# A nanobody against an actinomycete Ig-like domain

A leucine in a short loop between two strands marks this site on an Ig-like domain-containing protein from Actinomycetes. Around it lie prolines, aromatic side chains and the end of the target's chain. All structures and binding effects described here were computed rather than measured, and may be mistaken.

Target sequence: MTAWHAYRARWRGADYTASPEPHALELWVRLRRTDPADGFEEVEPGCHVRTVPFGECESLHFVTVVCRWRGEPFQVHGERDGRLLLEYLGGSVLTARRLGLDRVERGVYRCWANRDEVDEMREEAVPVGP

Starting nanobody: DVQLVESGGGSVQAGGSLRLSCAASGRTSSLALMAWFRQAPGKEREFVVAILWPGGITSYADSVKGRFTISVDNAKDTVYLQMNSLKPEDTAVYYCAAAERLRSNLGNMDYWGLGTQVTVSS

Numbering runs sequentially along each chain, with no antibody scheme. Mutations always refer to the binder, and each variant was compared with the baseline, the best design up to that point.

In the starting model, CDR3 residues L102, S104 and L106 formed backbone hydrogen bonds with target V128, L27 and L25, respectively. CDR2 lay against target Y7, P20, P22 and F62, while framework F37 and F47 met the loop leucine, target L25.

## CDR3 beside target L25 and L27

R103→M + L106→Y underperformed the baseline in silico by a wide margin. Methionine, like arginine, only grazed target L27 and F54. Tyrosine kept the leucine's backbone bond and its contacts with target L25 and L27, and also reached target P22. These contacts did not explain the decline.

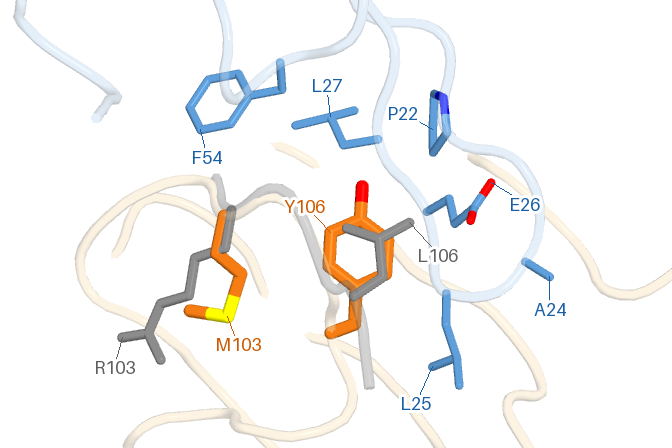
L106→Y and R103→M near target P22, L25, L27 and F54, with old side chains in gray, new ones in orange and target residues in blue. In every panel, a dashed line is a polar contact in that particular model; the text counts only contacts that most of the models share.

S104→D + N105→S also underperformed in silico. Aspartate preserved the serine's hydrogen bonds to target L27 and the backbone of target G55, and position 105 stayed marginal to target L25. However, binder L106 lost contact with target L27. Placing a charge beside hydrophobic residues may have been costly, though neither mutation was tested alone.

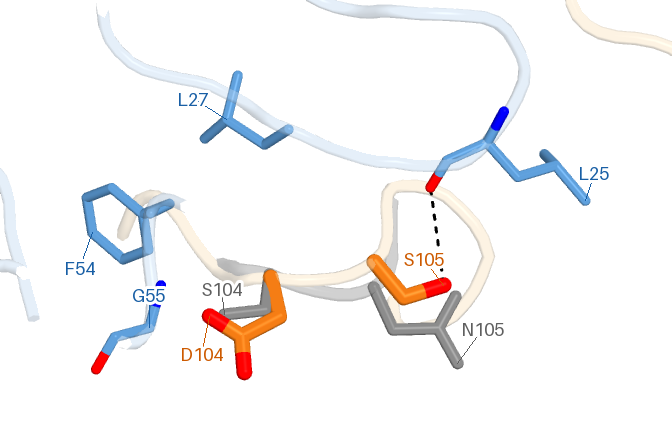
S104→D and N105→S with target L25, L27, F54 and G55.

## CDR2 and the target's C-terminal end

With L52→R + I57→M, the design fell far below the baseline in silico, and no reliable binding arrangement emerged. Binder L52 had rested on target P20 and P22, and I57 on target Y7 and P20. Such rings suit nonpolar partners, so a long, charged arginine was plausibly a poor match.

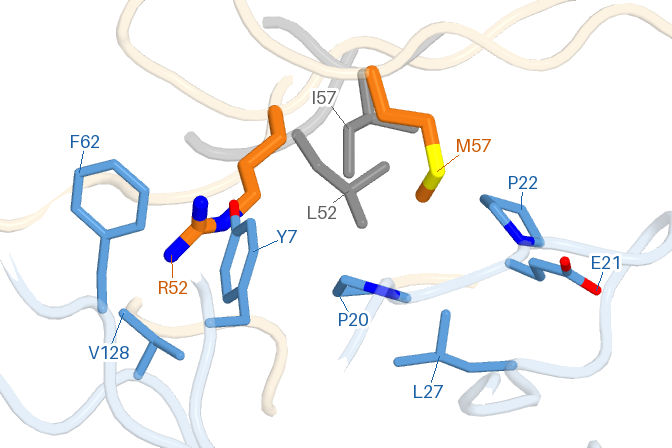
L52→R and I57→M laid onto the earlier pose, near target Y7, P20 and P22.

P54→H + R101→Y outperformed the starting design in silico and became the baseline. In CDR2, histidine retained the proline's backbone hydrogen bond to target Y7 and its contact with target F62, a reasonable neighbour for a flat ring. In CDR3, tyrosine exchanged the arginine's bond to the target P130 backbone for packing against target V128 and G129. The gain came despite binder F47 losing target A24 and binder L52 losing target P22.

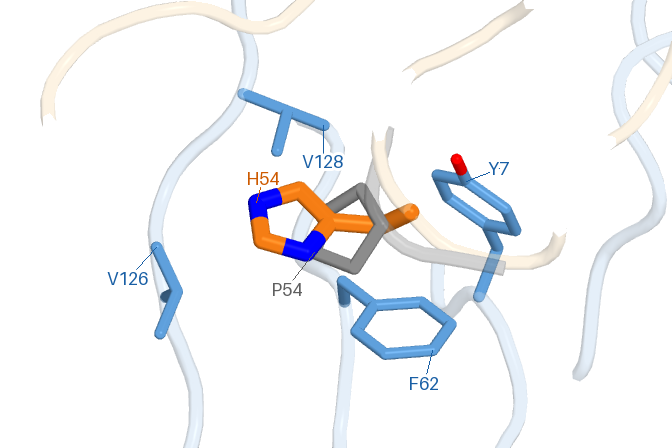
P54→H with target Y7, F62, V126 and V128.

Y101→R + R103→S roughly matched the baseline in silico and was not kept. The restored arginine bonded to the backbone of target P127 and lay against target P127 and G129, while serine 103 remained as peripheral as its predecessor. Binder A32 gained contact with target V128, and F47 recovered target A24. Tyrosine 101 thus appeared dispensable, hinting that H54 had supplied the earlier gain.

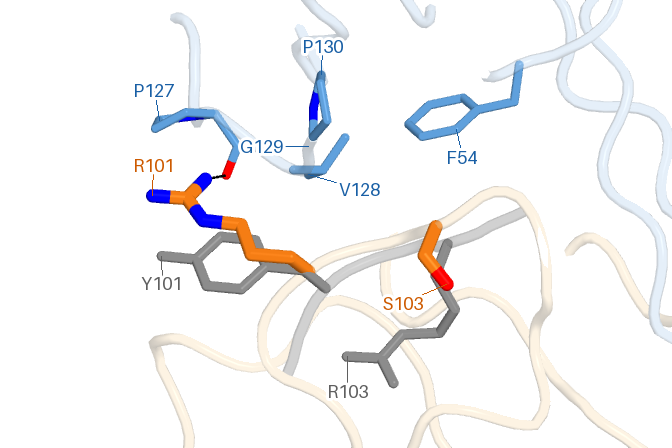
Y101→R and R103→S with target F54 and residues P127 through P130.

## The CDR3 core and its flanks

L102→S + S104→Y underperformed severely in silico, leaving no dependable model of the complex. Binder L102 had nestled among target L27, F54 and V128, a hydrophobic group that serine could hardly cover. Tyrosine, meanwhile, probably needed more room than was available where S104 had approached target L27 and G55.

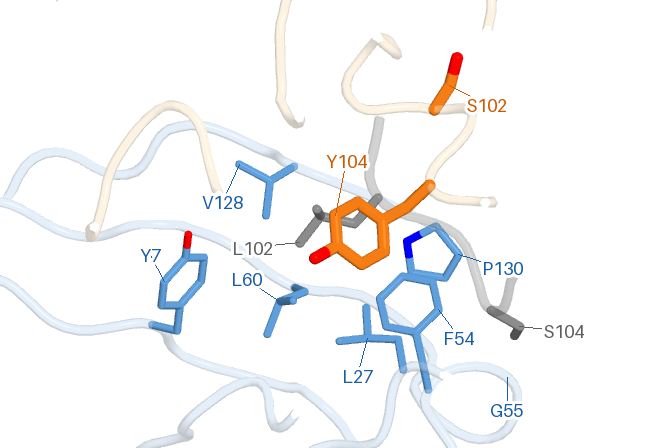
S104→Y and L102→S laid onto the earlier pose, near target L27, F54, G55 and V128.

The combination L33→T + Y101→R + G107→A outperformed the baseline in silico, and all three mutations were carried forward. Position 33 in CDR1 had no stable target contact with either residue, and arginine only brushed the end of the target where tyrosine had packed. Alanine 107 settled against target L25, which glycine had scarcely reached. Binder F47 regained target A24, while I57 lost target Y7 and L106 lost a contact with target P22. The added methyl group offered a plausible, though unisolated, reason for the gain.

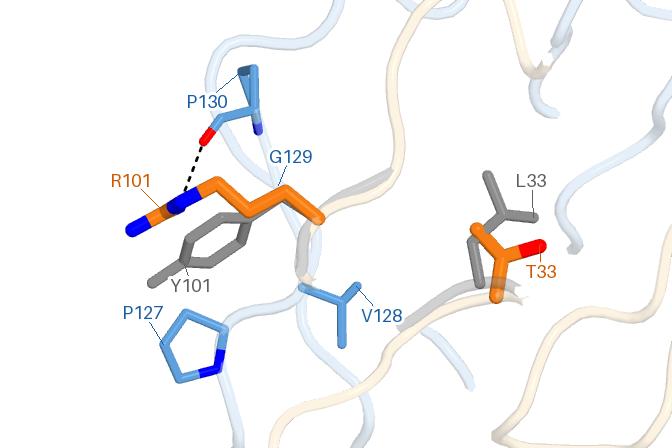
Y101→R and L33→T with target P127, V128, G129 and P130.

## CDR2 at target Y7 and P20

Next came L52→V + G55→A, which underperformed in silico. Valine still touched target P20, as leucine had. Alanine reached target Y7, whereas glycine had only skimmed target F62, but neighbouring binder H54 lost its backbone hydrogen bond to target Y7. Glycine permits backbone angles unfavorable to other residues, so replacing it may have distorted the loop.

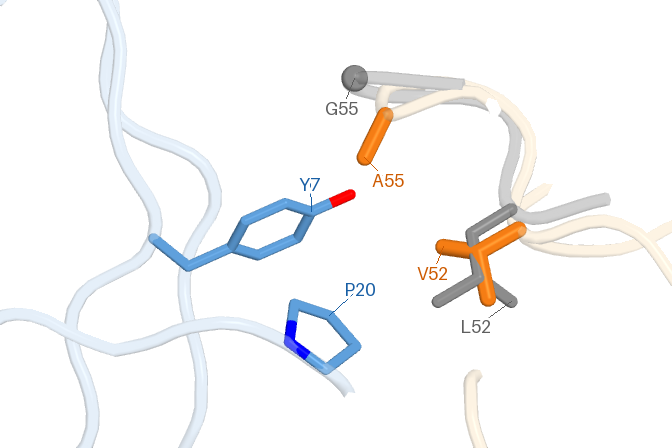
L52→V and G55→A with target Y7 and P20.

## CDR3 along target L25, L27 and F54

A32→S + R103→H + M109→Y underperformed heavily in silico and could not be placed reliably on the target. Binder A32 and M109 had made no lasting target contact, and R103 had only been near target L27 and F54. The old contacts offered no explanation, although a change in loop shape was possible.

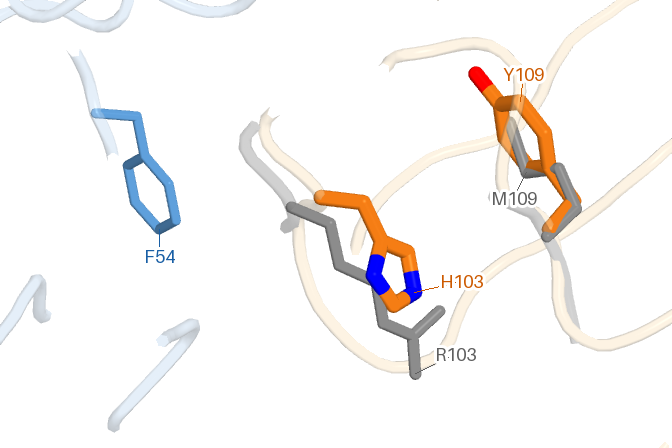
R103→H and M109→Y laid onto the earlier pose, with target F54.

G55→T + S59→P + L102→I likewise underperformed by a large margin in silico, with the binding position left uncertain. In CDR2, threonine replaced the flexible glycine near target F62, and proline removed a serine that had touched target P22 and bonded to the target A24 backbone. Isoleucine kept position 102 hydrophobic but branches closer to the backbone, which might have spoiled the fit against target L27, F54 and V128. Any of these could have contributed.

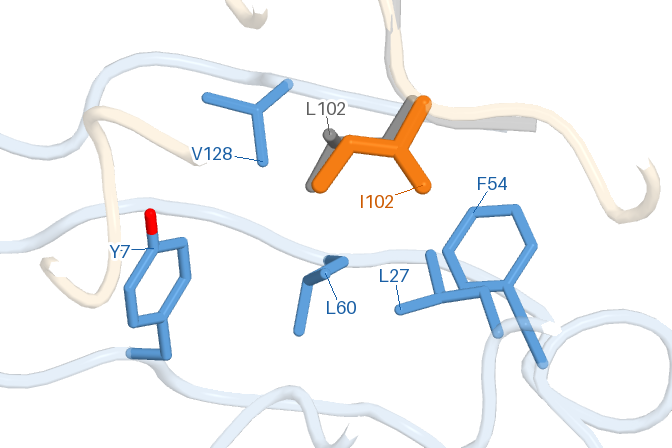
L102→I laid onto the earlier pose, near target L27, F54 and V128.

For R101→P + R103→E + L106→F, the in silico result was far below the baseline, without a trustworthy pose. Both arginines had been marginal, near the target's C-terminal end and target F54, respectively, whereas L106 had fitted against target L25 and L27. Proline could have constrained CDR3, and phenylalanine may have been too broad for the leucine's place.

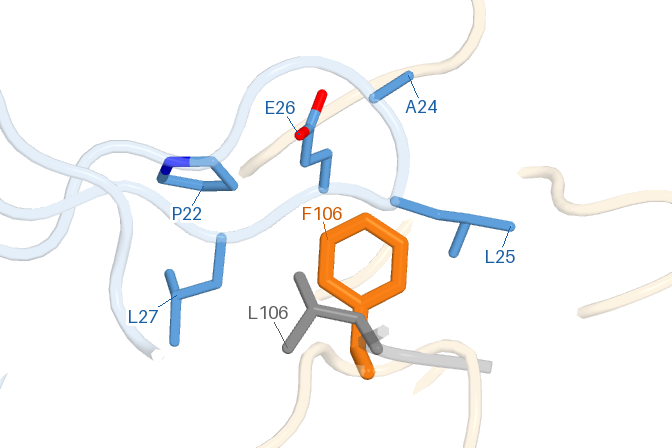
L106→F laid onto the earlier pose, near target P22, L25 and L27.

I57→F + S104→L + L106→Y sharply underperformed in silico, again yielding no credible complex. The replaced residues had met target P20 and P22 (I57), L27 and G55 (S104), and L25 and L27 (L106). Every replacement was larger, suggesting that crowding outweighed any added hydrophobic surface.

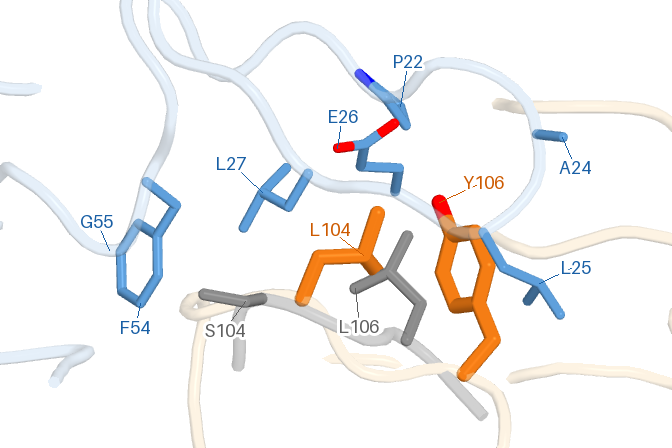
S104→L and L106→Y laid onto the earlier pose, near target L25, L27, F54 and G55.

L102→S + S104→K + L106→R underperformed drastically in silico, and its placement was unresolved. These CDR3 positions had made the backbone bonds to target V128, L27 and L25. The variant removed both leucines and brought long, positively charged side chains to a nonpolar surface, probably undermining the packing that sheltered those bonds from water.

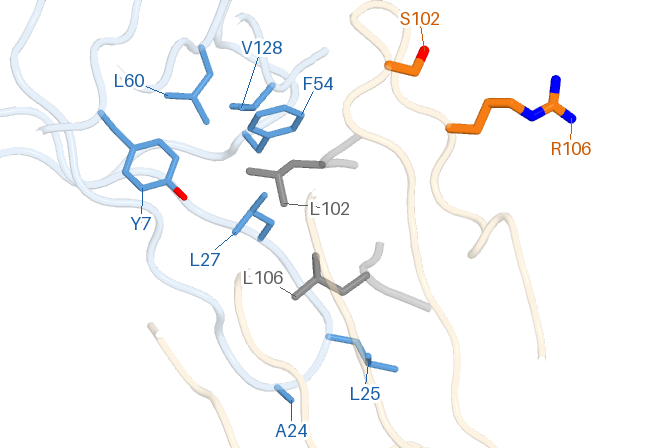
L102→S and L106→R laid onto the earlier pose, near target L25, L27, F54 and V128.

W53→L + S104→A outperformed the baseline in silico and replaced it. Position 53 in CDR2 had no persistent target contact before or after. Alanine kept the backbone bond to target L27 but gave up the serine's bond to target G55, so that bond appeared unnecessary. Elsewhere, framework N74 gained contact with target V108, and binder D73 no longer sat close to the similarly charged target E105, although binder L102 lost its packing against target V128. Relief of that repulsion may have helped, but the two mutations' contributions could not be separated.

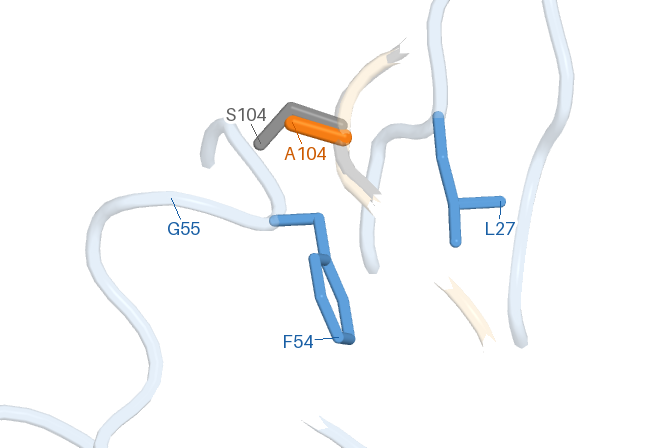
S104→A with target L27, F54 and G55.

## CDR1 and CDR2

A32→Q + L52→V underperformed in silico and adopted a different pose. Glutamine lay against target V126, whereas alanine had only grazed target V128, and valine lost the leucine's contact with target P20. Both variants carrying V52 had declined, consistent with a preference for leucine's longer reach, though each included another mutation.

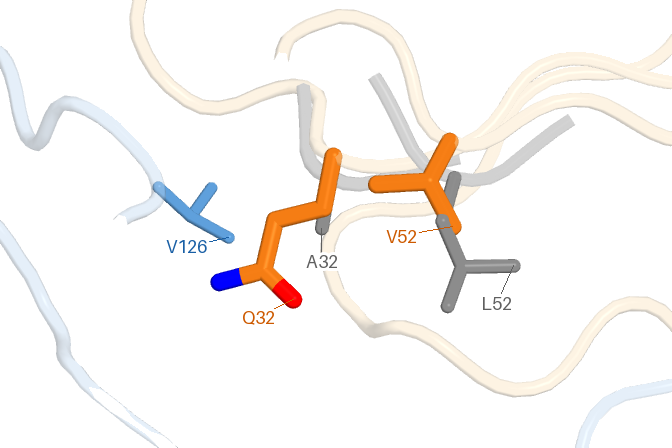
L52→V and A32→Q with target V126, the old binder laid onto the new pose.

## The complete interface

The best design was the W53→L + S104→A variant, which also carried L33→T, P54→H and G107→A, with position 101 back to arginine. It far outperformed the starting nanobody in silico, and its interface was predicted with confidence.

Final nanobody: DVQLVESGGGSVQAGGSLRLSCAASGRTSSLATMAWFRQAPGKEREFVVAILLHGGITSYADSVKGRFTISVDNAKDTVYLQMNSLKPEDTAVYYCAAAERLRANLANMDYWGLGTQVTVSS

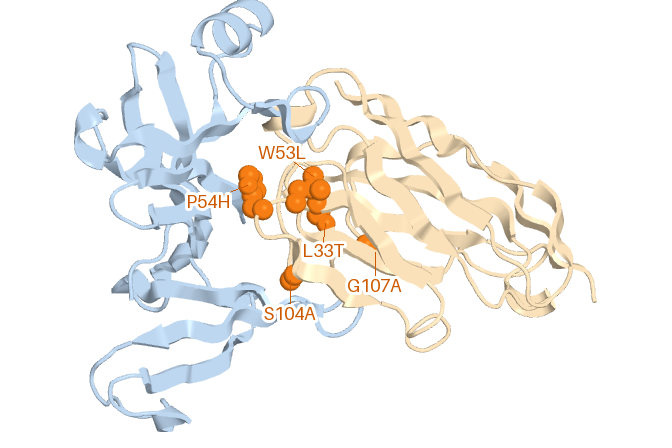
The final complex, with the target in pale blue, the binder in pale orange and side chains that differ from the start as orange spheres.

The predictions favored a CDR3 whose positions 102, 104 and 106 formed backbone bonds with target V128, L27 and L25. The preferred side chains were leucine at 102 against target L27 and F54, a small uncharged residue at 104, and leucine at 106 and alanine at 107 joining framework F47 around target L25.

In CDR2, they favored aliphatic L52 and I57 over the target's prolines, H54 against target F62 with its backbone bond to target Y7, glycine at 55, and S59 bonding to target A24. Framework N74 added hydrogen bonds to target E105 and contact with target V108.

Binder positions 101 and 103 appeared more tolerant. The changes to avoid, judging from variants that all combined several mutations, were replacing the leucines at 52, 102 or 106, adding bulk or charge at 104, and giving up glycine 55.